An antibody Fv against a bacterial DUF1653 domain-containing protein

The binder covered a surface made mostly of β-strands on the target, a bacterial DUF1653 domain-containing protein. Lysines and glutamates lay there among exposed hydrophobic side chains and backbone groups open to hydrogen bonding.

Target sequence: MKVKKGIYKHFKGHTYKVIGIGRHSESLEEFVVYINTEDENDIWLRPEKMFLENVTKDGETFPRFQFIKED

Starting heavy (VH) and light (VL) chains: VH: QVQLQQSGAELVRPGTSVKISCKASGYTFKGYFMGWVKQRPGHGLEWIGDILPSKGITNYNEKFKGKATLTADTSSSTAYMQLSSLTSEDSAVYFCATLLGPSAYWGQGTTLTVSS VL: DIQMTQSSSSFSVSLGDRTTITCKASEDIRNLLAWFQQKPGNAPRLLISGASNLRTGVPSRFSGSGSGKDYTLSITSLQTEDVATYYCQQYYIVLVTFGGGTKLEIK

In silico complex, binder last:
């Protein structure tokens, strides 16, 4: 719900496409499903809370994933 | 250390186009967004748009769609902004700025004067 | 787009005073809010990121607070070198936006 489908920038500079929410078949925990835009086989899962969290490094705070645009 | 060096001041006539450059050093240019900002007296800072050099992904403030075109050359670590169909409203100081997080690093500014 | 509003365009303040500058976002920006200082003829200077994280080299009389949509920059013991225009910026999304600026003047 909070995470829009579309293209995101990861704080390390890579871009990812969020394609939806996946559910763990046993625990039912929900994960943001996202794909490296440079490698469609590089598929990632992350809990929504962790996807949305901020990173603080060297006194600067920035988003782990920053929304760019809808696909 | 991160440095952004912009091209020099421009004096141009209405109806023409101009291309401002921003050469970056001290970080991985192609992996991070570069933004552009317009500043006129009394108008504060206006974000024009940004570009991800490695992918050519651009985002424009709606106000500047059709006015500004953002490009980048990863081989020279240089971002460009072209402004078209210039009018006196385009006279301003223009900055490039990093998006390694907040806009932590800024170019020195390029003054554009559009004069008939 | 996310709009950023600074309700005061200018303040006249005395040296040594405390002042606050406010910034309101049109939506929750999850503390991804920066404050900038700009003096005439110069590029903006980053003071604070993440709403409250003071950048190295910025005097400790500057501080930031807030969350959600509402953010504040505080300057205690105002100095002559603090005369400037202050801008907030959201960087919650890649298309960043700025507040309209707040100019501090002496007296």
């Amino acid at each position: 719900m909070k995470v829009k489908k579309g293209i995101y920038k990861h704080f390390k500079g890579h871009t990812y496409k969020v394609i939806g929410i996946g559910r763990h078949s046993e625990s039912l925990e929900e994960f943001v499903v996202y794909i490296n835009t440079e490698d469609e086989n590089d598929i990632w899962l992350r809990p929504e809370k962790m996807f949305l969290e901020n990173v603080t490094k060297d006194g600067e705070t920035f988003p782990r994933f920053q929304f760019i645009k809808e696909d | 250390q991160v440095q952004l060096q912009q091209s020099g001041a421009e004096l141009v006539r209405p109806g023409t186009s101009v291309k401002i450059s921003c050469k970056a050093s001290g970080y991985t240019f192609k992996g991070y967004f570069m933004g552009w900002v317009k500043q006129r007296p009394g108008h504060g800072l206006e974000w024009i748009g940004d570009i991800l050099p490695s992918k050519g992904i651009t985002n424009y403030n709606e106000k500047f769609k059709g006015k500004a075109t953002l490009t980048a050359d990863t081989s020279s670590s240089t971002a460009y902004m072209q402004l078209s169909s210039l009018t006196s409203e385009d006279s301003a100081v223009y900055f490039c700025a990093t998006l390694l997080g907040p806009s932590a690093y800024w170019g020195q500014g390029t003054t554009l004067t559009v004069s008939s | 787009d996310i709009q950023m509003t600074q309700s005061s365009s200018s303040f006249s303040v005395s040296l040594g005073d405390r002042t606050t500058i406010t910034c309101k976002a049109s939506e929750d920006i999850r503390n991804l809010l920066a404050w900038f200082q700009q003096k005439p003829g110069n590029a903006p200077r980053l003071l604070i990121s993440g709403a409250s994280n003071l950048r190295t080299g910025v005097p400790s009389r500057f501080s930031g607070s807030g969350s959600g949509k509402d953010y504040t920059l505080s300057i205690t013991s105002l100095q002559t070198e603090d005369v400037a225009t202050y801008y907030c910026q959201q960087y919650y999304i890649v298309l960043v936006t700025f507040g309209g600026g707040t100019k501090l003047e002496i007296k």

All structures and shifts in binding described here were computed, and none was checked by measurement. Numbering runs sequentially along each chain, and binder residues are marked heavy or light.

At the start, light L32 and Y91 packed on target F62 and P63, while light I93 and V94 lay along target Q66 to I68. Heavy F33 rested on target K9 and I68. Salt bridges joined heavy K55 to target E38 and light R55 to target E60.

Round 1. With light S49T and light I93M in place, predicted binding was far weaker than for the starting design. Light S49, a framework residue, had hydrogen-bonded to the backbone of target G59 and T61, while light I93 had packed on target F67 and bonded to Q66. The variant could not be placed reliably on the target, so its contacts were unknown and neither change could be singled out.

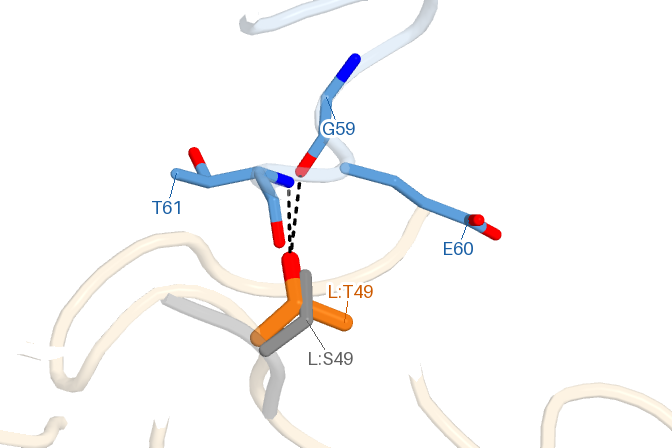
Light S49T near target G59, E60 and T61, with the old side chain gray, the new one orange and target residues blue. Only one of the repeated predictions is pictured each time, with dashes for its possible hydrogen bonds; a bond that most other predictions lack is treated as absent in the text.

Round 2. Carrying heavy F33L and light S49D, the binder was expected to attach much less firmly. Again no dependable binding arrangement emerged. Leucine offered target K9 and I68 less surface than the aromatic ring had, and aspartate brought negative charge near target E60. Either could have been costly.

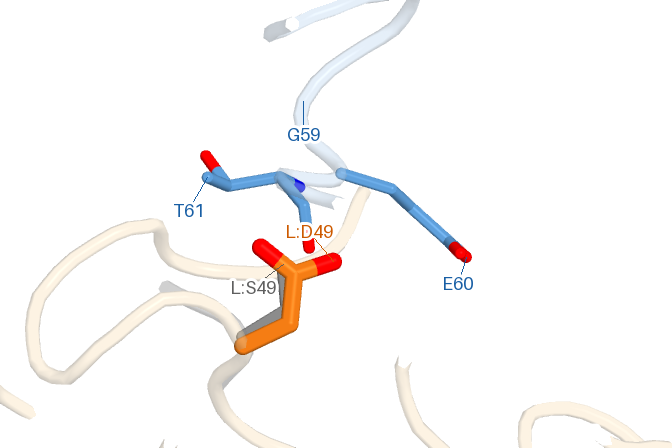
Light S49D, laid onto the earlier design's pose, with target G59, E60 and T61.

Round 3. Heavy G31S with light Y92L boosted predicted affinity, and the pair became the running best. Both positions only grazed the target before and after. Elsewhere, light R30 lost an unfavorable approach to the like-charged target K2, packed on target M1 and bonded to the backbone of target L52. This indirect gain may have outweighed the loss of light I93's bond to target Q66.

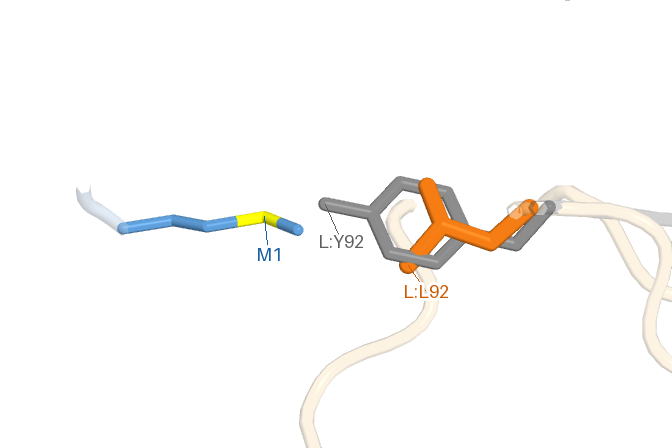
Light Y92L with target M1.

Round 4. Judged against the running best, the heavy L52S variant's modelled hold was far looser. The leucine had merely brushed target T15, and serine made no lasting contact. Despite some new packing elsewhere, heavy F33 left target I68 and light R30 lost its bond to target N54. The leucine's bulk may therefore have helped position the surrounding loops.

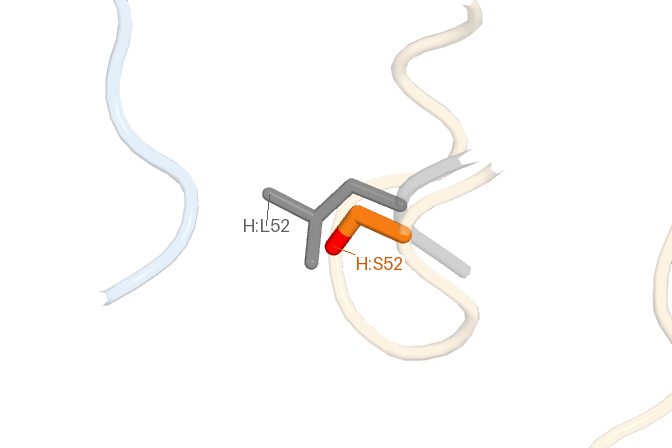
Heavy L52S, with the old binder laid onto the new pose and no target residue close enough to draw.

Round 5. Heavy T58Y with light L92P was predicted to leave the binder much less able to bind. The original residues had lain at the fringe, heavy T58 by target K69 and light L92 by target Q66 and F67. The variant's placement was too uncertain to read. Proline may have distorted the loop carrying light Y91 and V94, though the tyrosine could also have contributed.

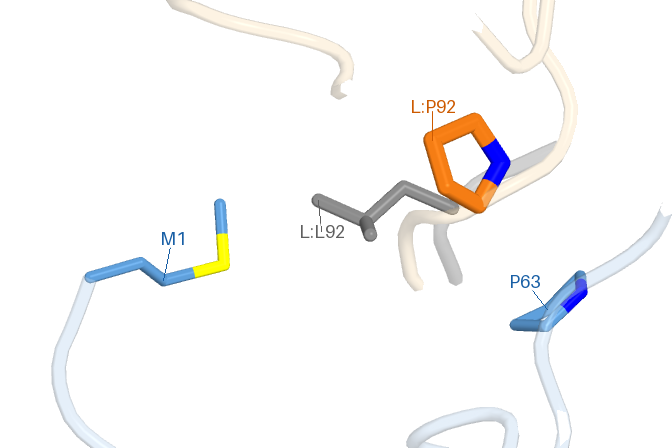
Light L92P with target M1 and P63.

Round 6. With heavy L52F and light V94L in place, computed binding was weaker than for the running best. The phenylalanine gained packing on target G13. Light L94 kept valine's packing on target Q66 and I68 and its backbone bond to F67. These contacts did not explain the decline.

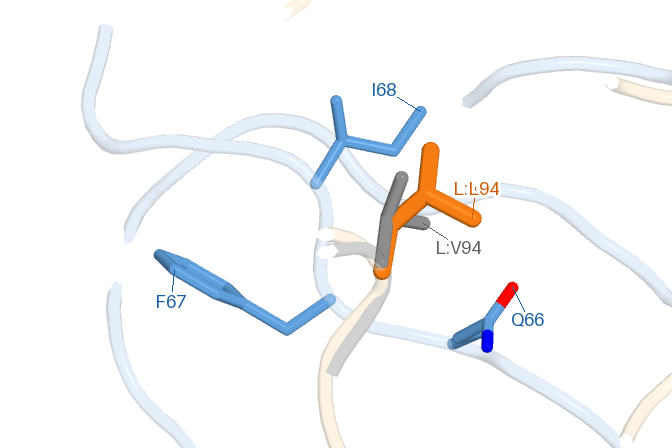
Light V94L with target Q66, F67 and I68.

Round 7. Carrying light R30T, the binder was predicted to attach less firmly. The backbone bond to target N54 survived, but packing on target M1 and L52 disappeared, as did the bond to the L52 backbone. Arginine offers a long hydrocarbon stem and a hydrogen-bonding tip, and threonine was probably too short to replace either.

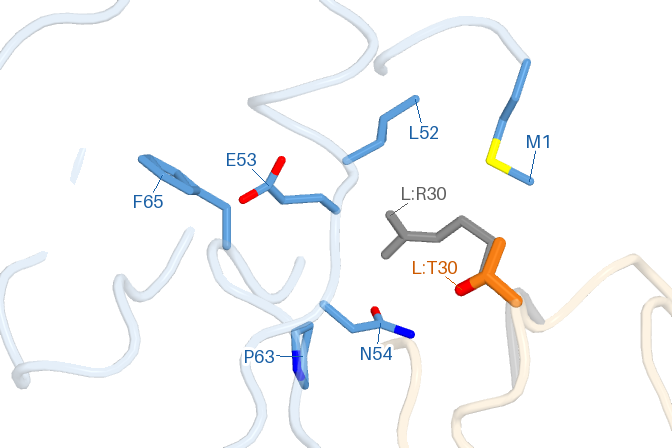
Light R30T with target M1, L52, N54 and P63 among the surrounding residues.

Round 8. Heavy T58E with light L54V raised predicted affinity, and both were carried forward. Neither new residue touched the target consistently, and heavy position 58 gave up its glancing contact with target K69. However, neighboring heavy I57 now packed on target I68. A small loop adjustment may have brought these hydrophobic side chains together, though neither change could be credited alone.

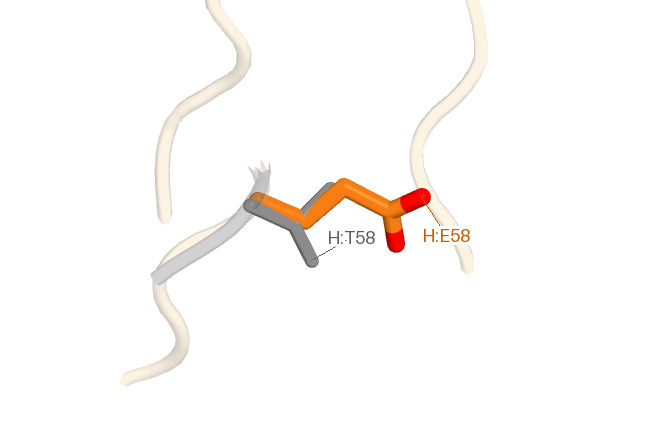
Heavy T58E, with no target residue close enough to draw.

Round 9. The light R55K variant's computed hold was firmer, making it the new running best. Lysine preserved the salt bridge to target E60. Heavy P102 gained packing on that glutamate, while light S49 lost its bond to the target T61 backbone and was now bonded to E60. The slimmer cation may have let the binder settle more closely around this acidic residue.

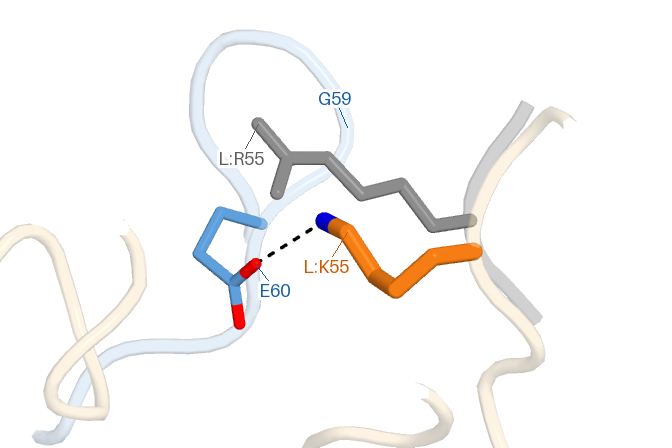
Light R55K with target G59 and E60.

Round 10. Heavy L100S with light R30T was expected to leave the binder far less able to bind. Serine lost leucine's faint contact with target E60 and F62, and threonine again gave up the packing and hydrogen bonding at target L52. Heavy S31 also lost a backbone bond to target K9, which it made in the running best. The drop exceeded that in round 7, suggesting a cost from both changes.

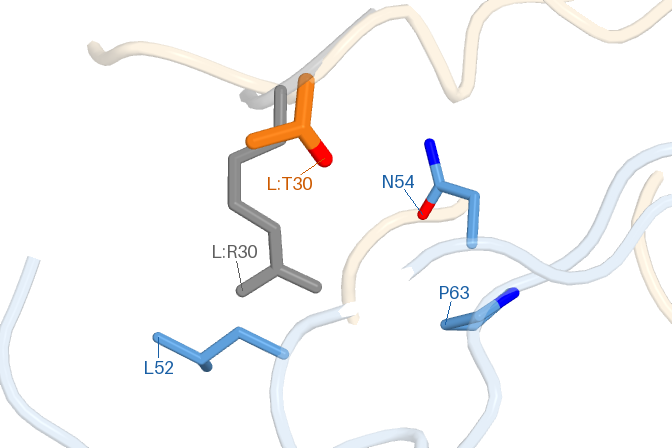
Light R30T with target L52, N54 and P63.

Round 11. With heavy I57P and heavy G101R in place, modelled binding was far weaker than for the running best. Proline abandoned isoleucine's packing on target I68. Glycine had sat close to target E60, T61 and F62, whereas arginine only skimmed E60 and formed no salt bridge. Light S49 lost its bond to that glutamate. Lost packing and crowding were both plausible causes.

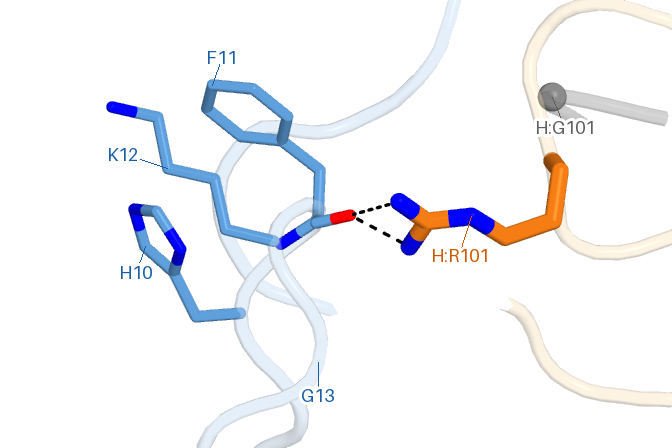
Heavy G101R, with the old binder laid onto the new pose, near target H10, F11, K12 and G13.

Round 12. Carrying light G50F and light I93L, the binder was expected to attach much less firmly. The new ring packed on target T61, and leucine traded isoleucine's packing on target F67 for a backbone bond to Q66. Meanwhile light R30 lost its packing on target L52, and both it and light L32 lost contact with target N54. Added bulk may have levered their loop away.

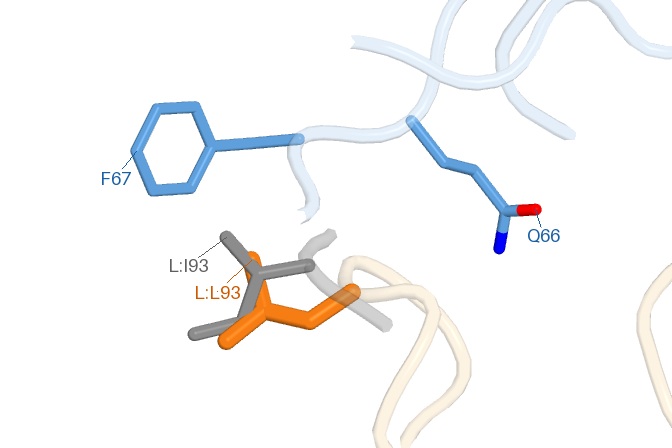
Light I93L with target Q66 and F67.

Round 13. Heavy Y32K with heavy G101R severely compromised predicted affinity. Tyrosine had loosely bordered target K9, K57 and F62, while lysine made no stable contact, perhaps repelled by the target's lysines. Arginine again found only marginal contacts. Heavy S31 lost its bond to target K9, and heavy P102 left target E60. Both pairs containing G101R had now fared poorly, hinting that glycine suited this spot.

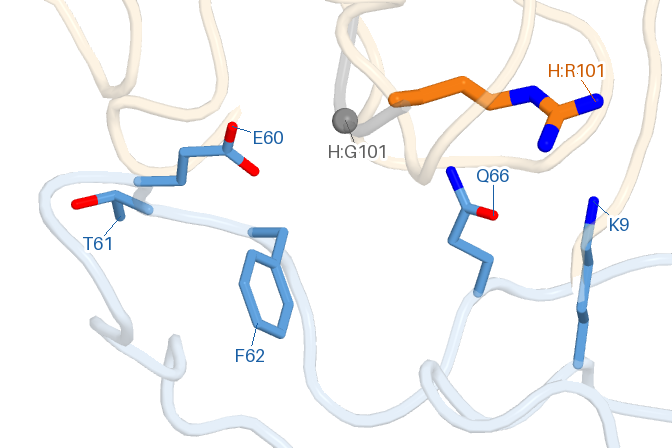
Heavy G101R with target K9, E60, T61, F62 and Q66.

Round 14. Light R30T, tried alone on the updated running best, gave a looser predicted hold. As before, threonine kept the backbone bond to target N54 but lost the contacts with target L52. The repetition strengthened the inference that the arginine side chain itself mattered.

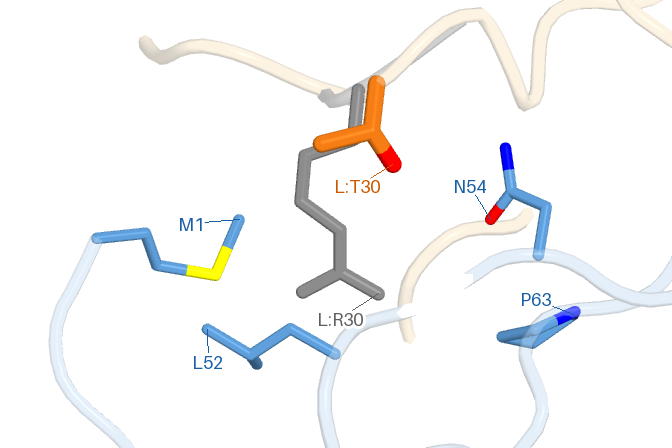
Light R30T with target M1, L52, N54 and P63.

Round 15. Heavy F33N with light L32M was computed to leave the binder less able to bind. Asparagine replaced the ring's packing on target K9 and I68 with a hydrogen bond to K9. Methionine still packed on target F62 and P63 but missed N54. Heavy I57 also left target I68. The new polar bond, and added packing by heavy L100 and light Y91, apparently did not make up for these losses.

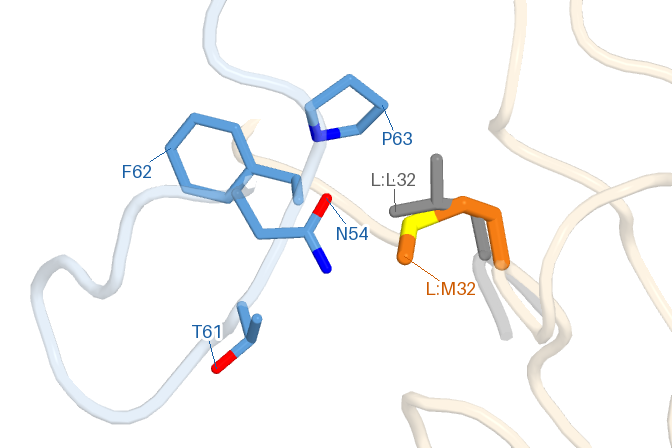
Light L32M with target N54, T61, F62 and P63.

Round 16. With light S49Y and light G50Q in place, predicted binding was far weaker than for the running best. Serine had bonded to target E60, and glycine had lain just beside target T61. No trustworthy complex was obtained, so crowding by the larger side chains remained only a plausible explanation.

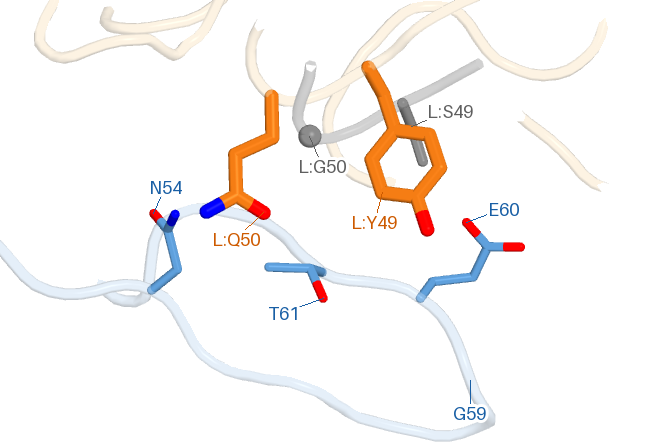
Light S49Y and G50Q with target N54, G59, E60 and T61.

Round 17. Carrying heavy L100S, the binder was predicted to attach less firmly. Serine, like leucine, only grazed target E60 and F62. However, heavy P102 and light S49 both lost contact with E60, while light S49 and Y91 gained contacts with target T61. Leucine may have supported the arrangement around the glutamate, and its loss probably added to the drop in round 10.

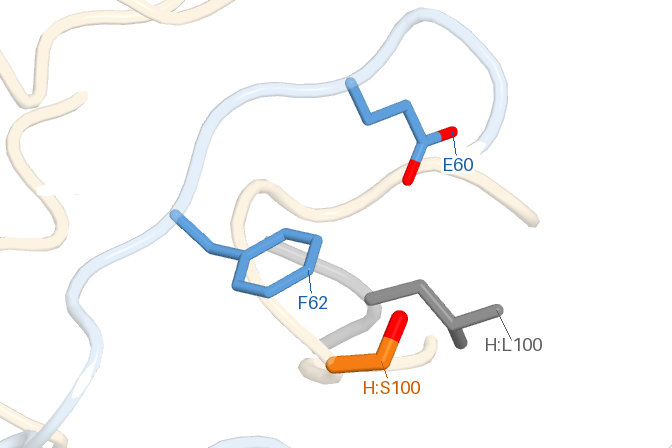
Heavy L100S with target E60 and F62.

The best design overall came from round 9 and carried heavy G31S and T58E with light Y92L, L54V and R55K. Its interface was modelled with confidence, and its predicted binding was far stronger than at the start.

Final sequences: VH: QVQLQQSGAELVRPGTSVKISCKASGYTFKSYFMGWVKQRPGHGLEWIGDILPSKGIENYNEKFKGKATLTADTSSSTAYMQLSSLTSEDSAVYFCATLLGPSAYWGQGTTLTVSS VL: DIQMTQSSSSFSVSLGDRTTITCKASEDIRNLLAWFQQKPGNAPRLLISGASNVKTGVPSRFSGSGSGKDYTLSITSLQTEDVATYYCQQYLIVLVTFGGGTKLEIK

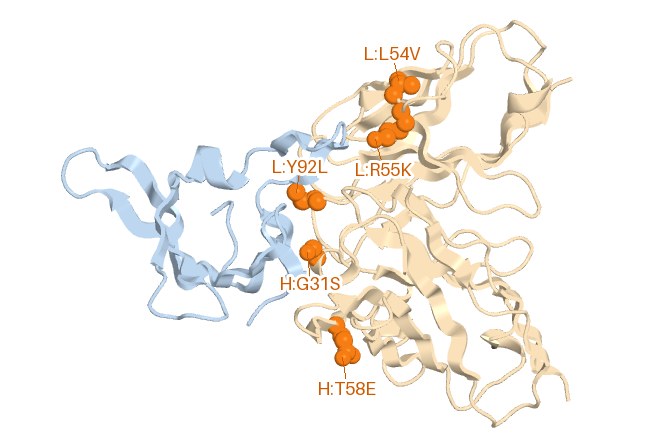
The final complex, with the target pale blue, the binder pale orange and side chains that differ from the start shown as orange spheres.

For this target, the predictions favored hydrophobic cover on two patches. Heavy F33, heavy I57 and light V94 met target I68, with light I93 beside them on F67, while light L32 and Y91 covered the F62 and P63 patch. Backbone bonds from heavy S31, light Y91 and light V94 reached target K9, Q66 and F67, respectively.

Around these patches, the favored design had a long arginine at light 30 reaching target L52, and lysines at heavy 55 and light 55 pairing with target E38 and E60. Single changes supported light R30 and K55, along with leucines at heavy 52 and 100 despite their scant direct contact.

The predictions argued against shortening light R30 or swapping those leucines for serine. More tentatively, because the changes came in pairs, they disfavored enlarging light S49, light G50 or heavy G101, removing the ring of heavy F33, and placing proline at heavy 57 or light 92.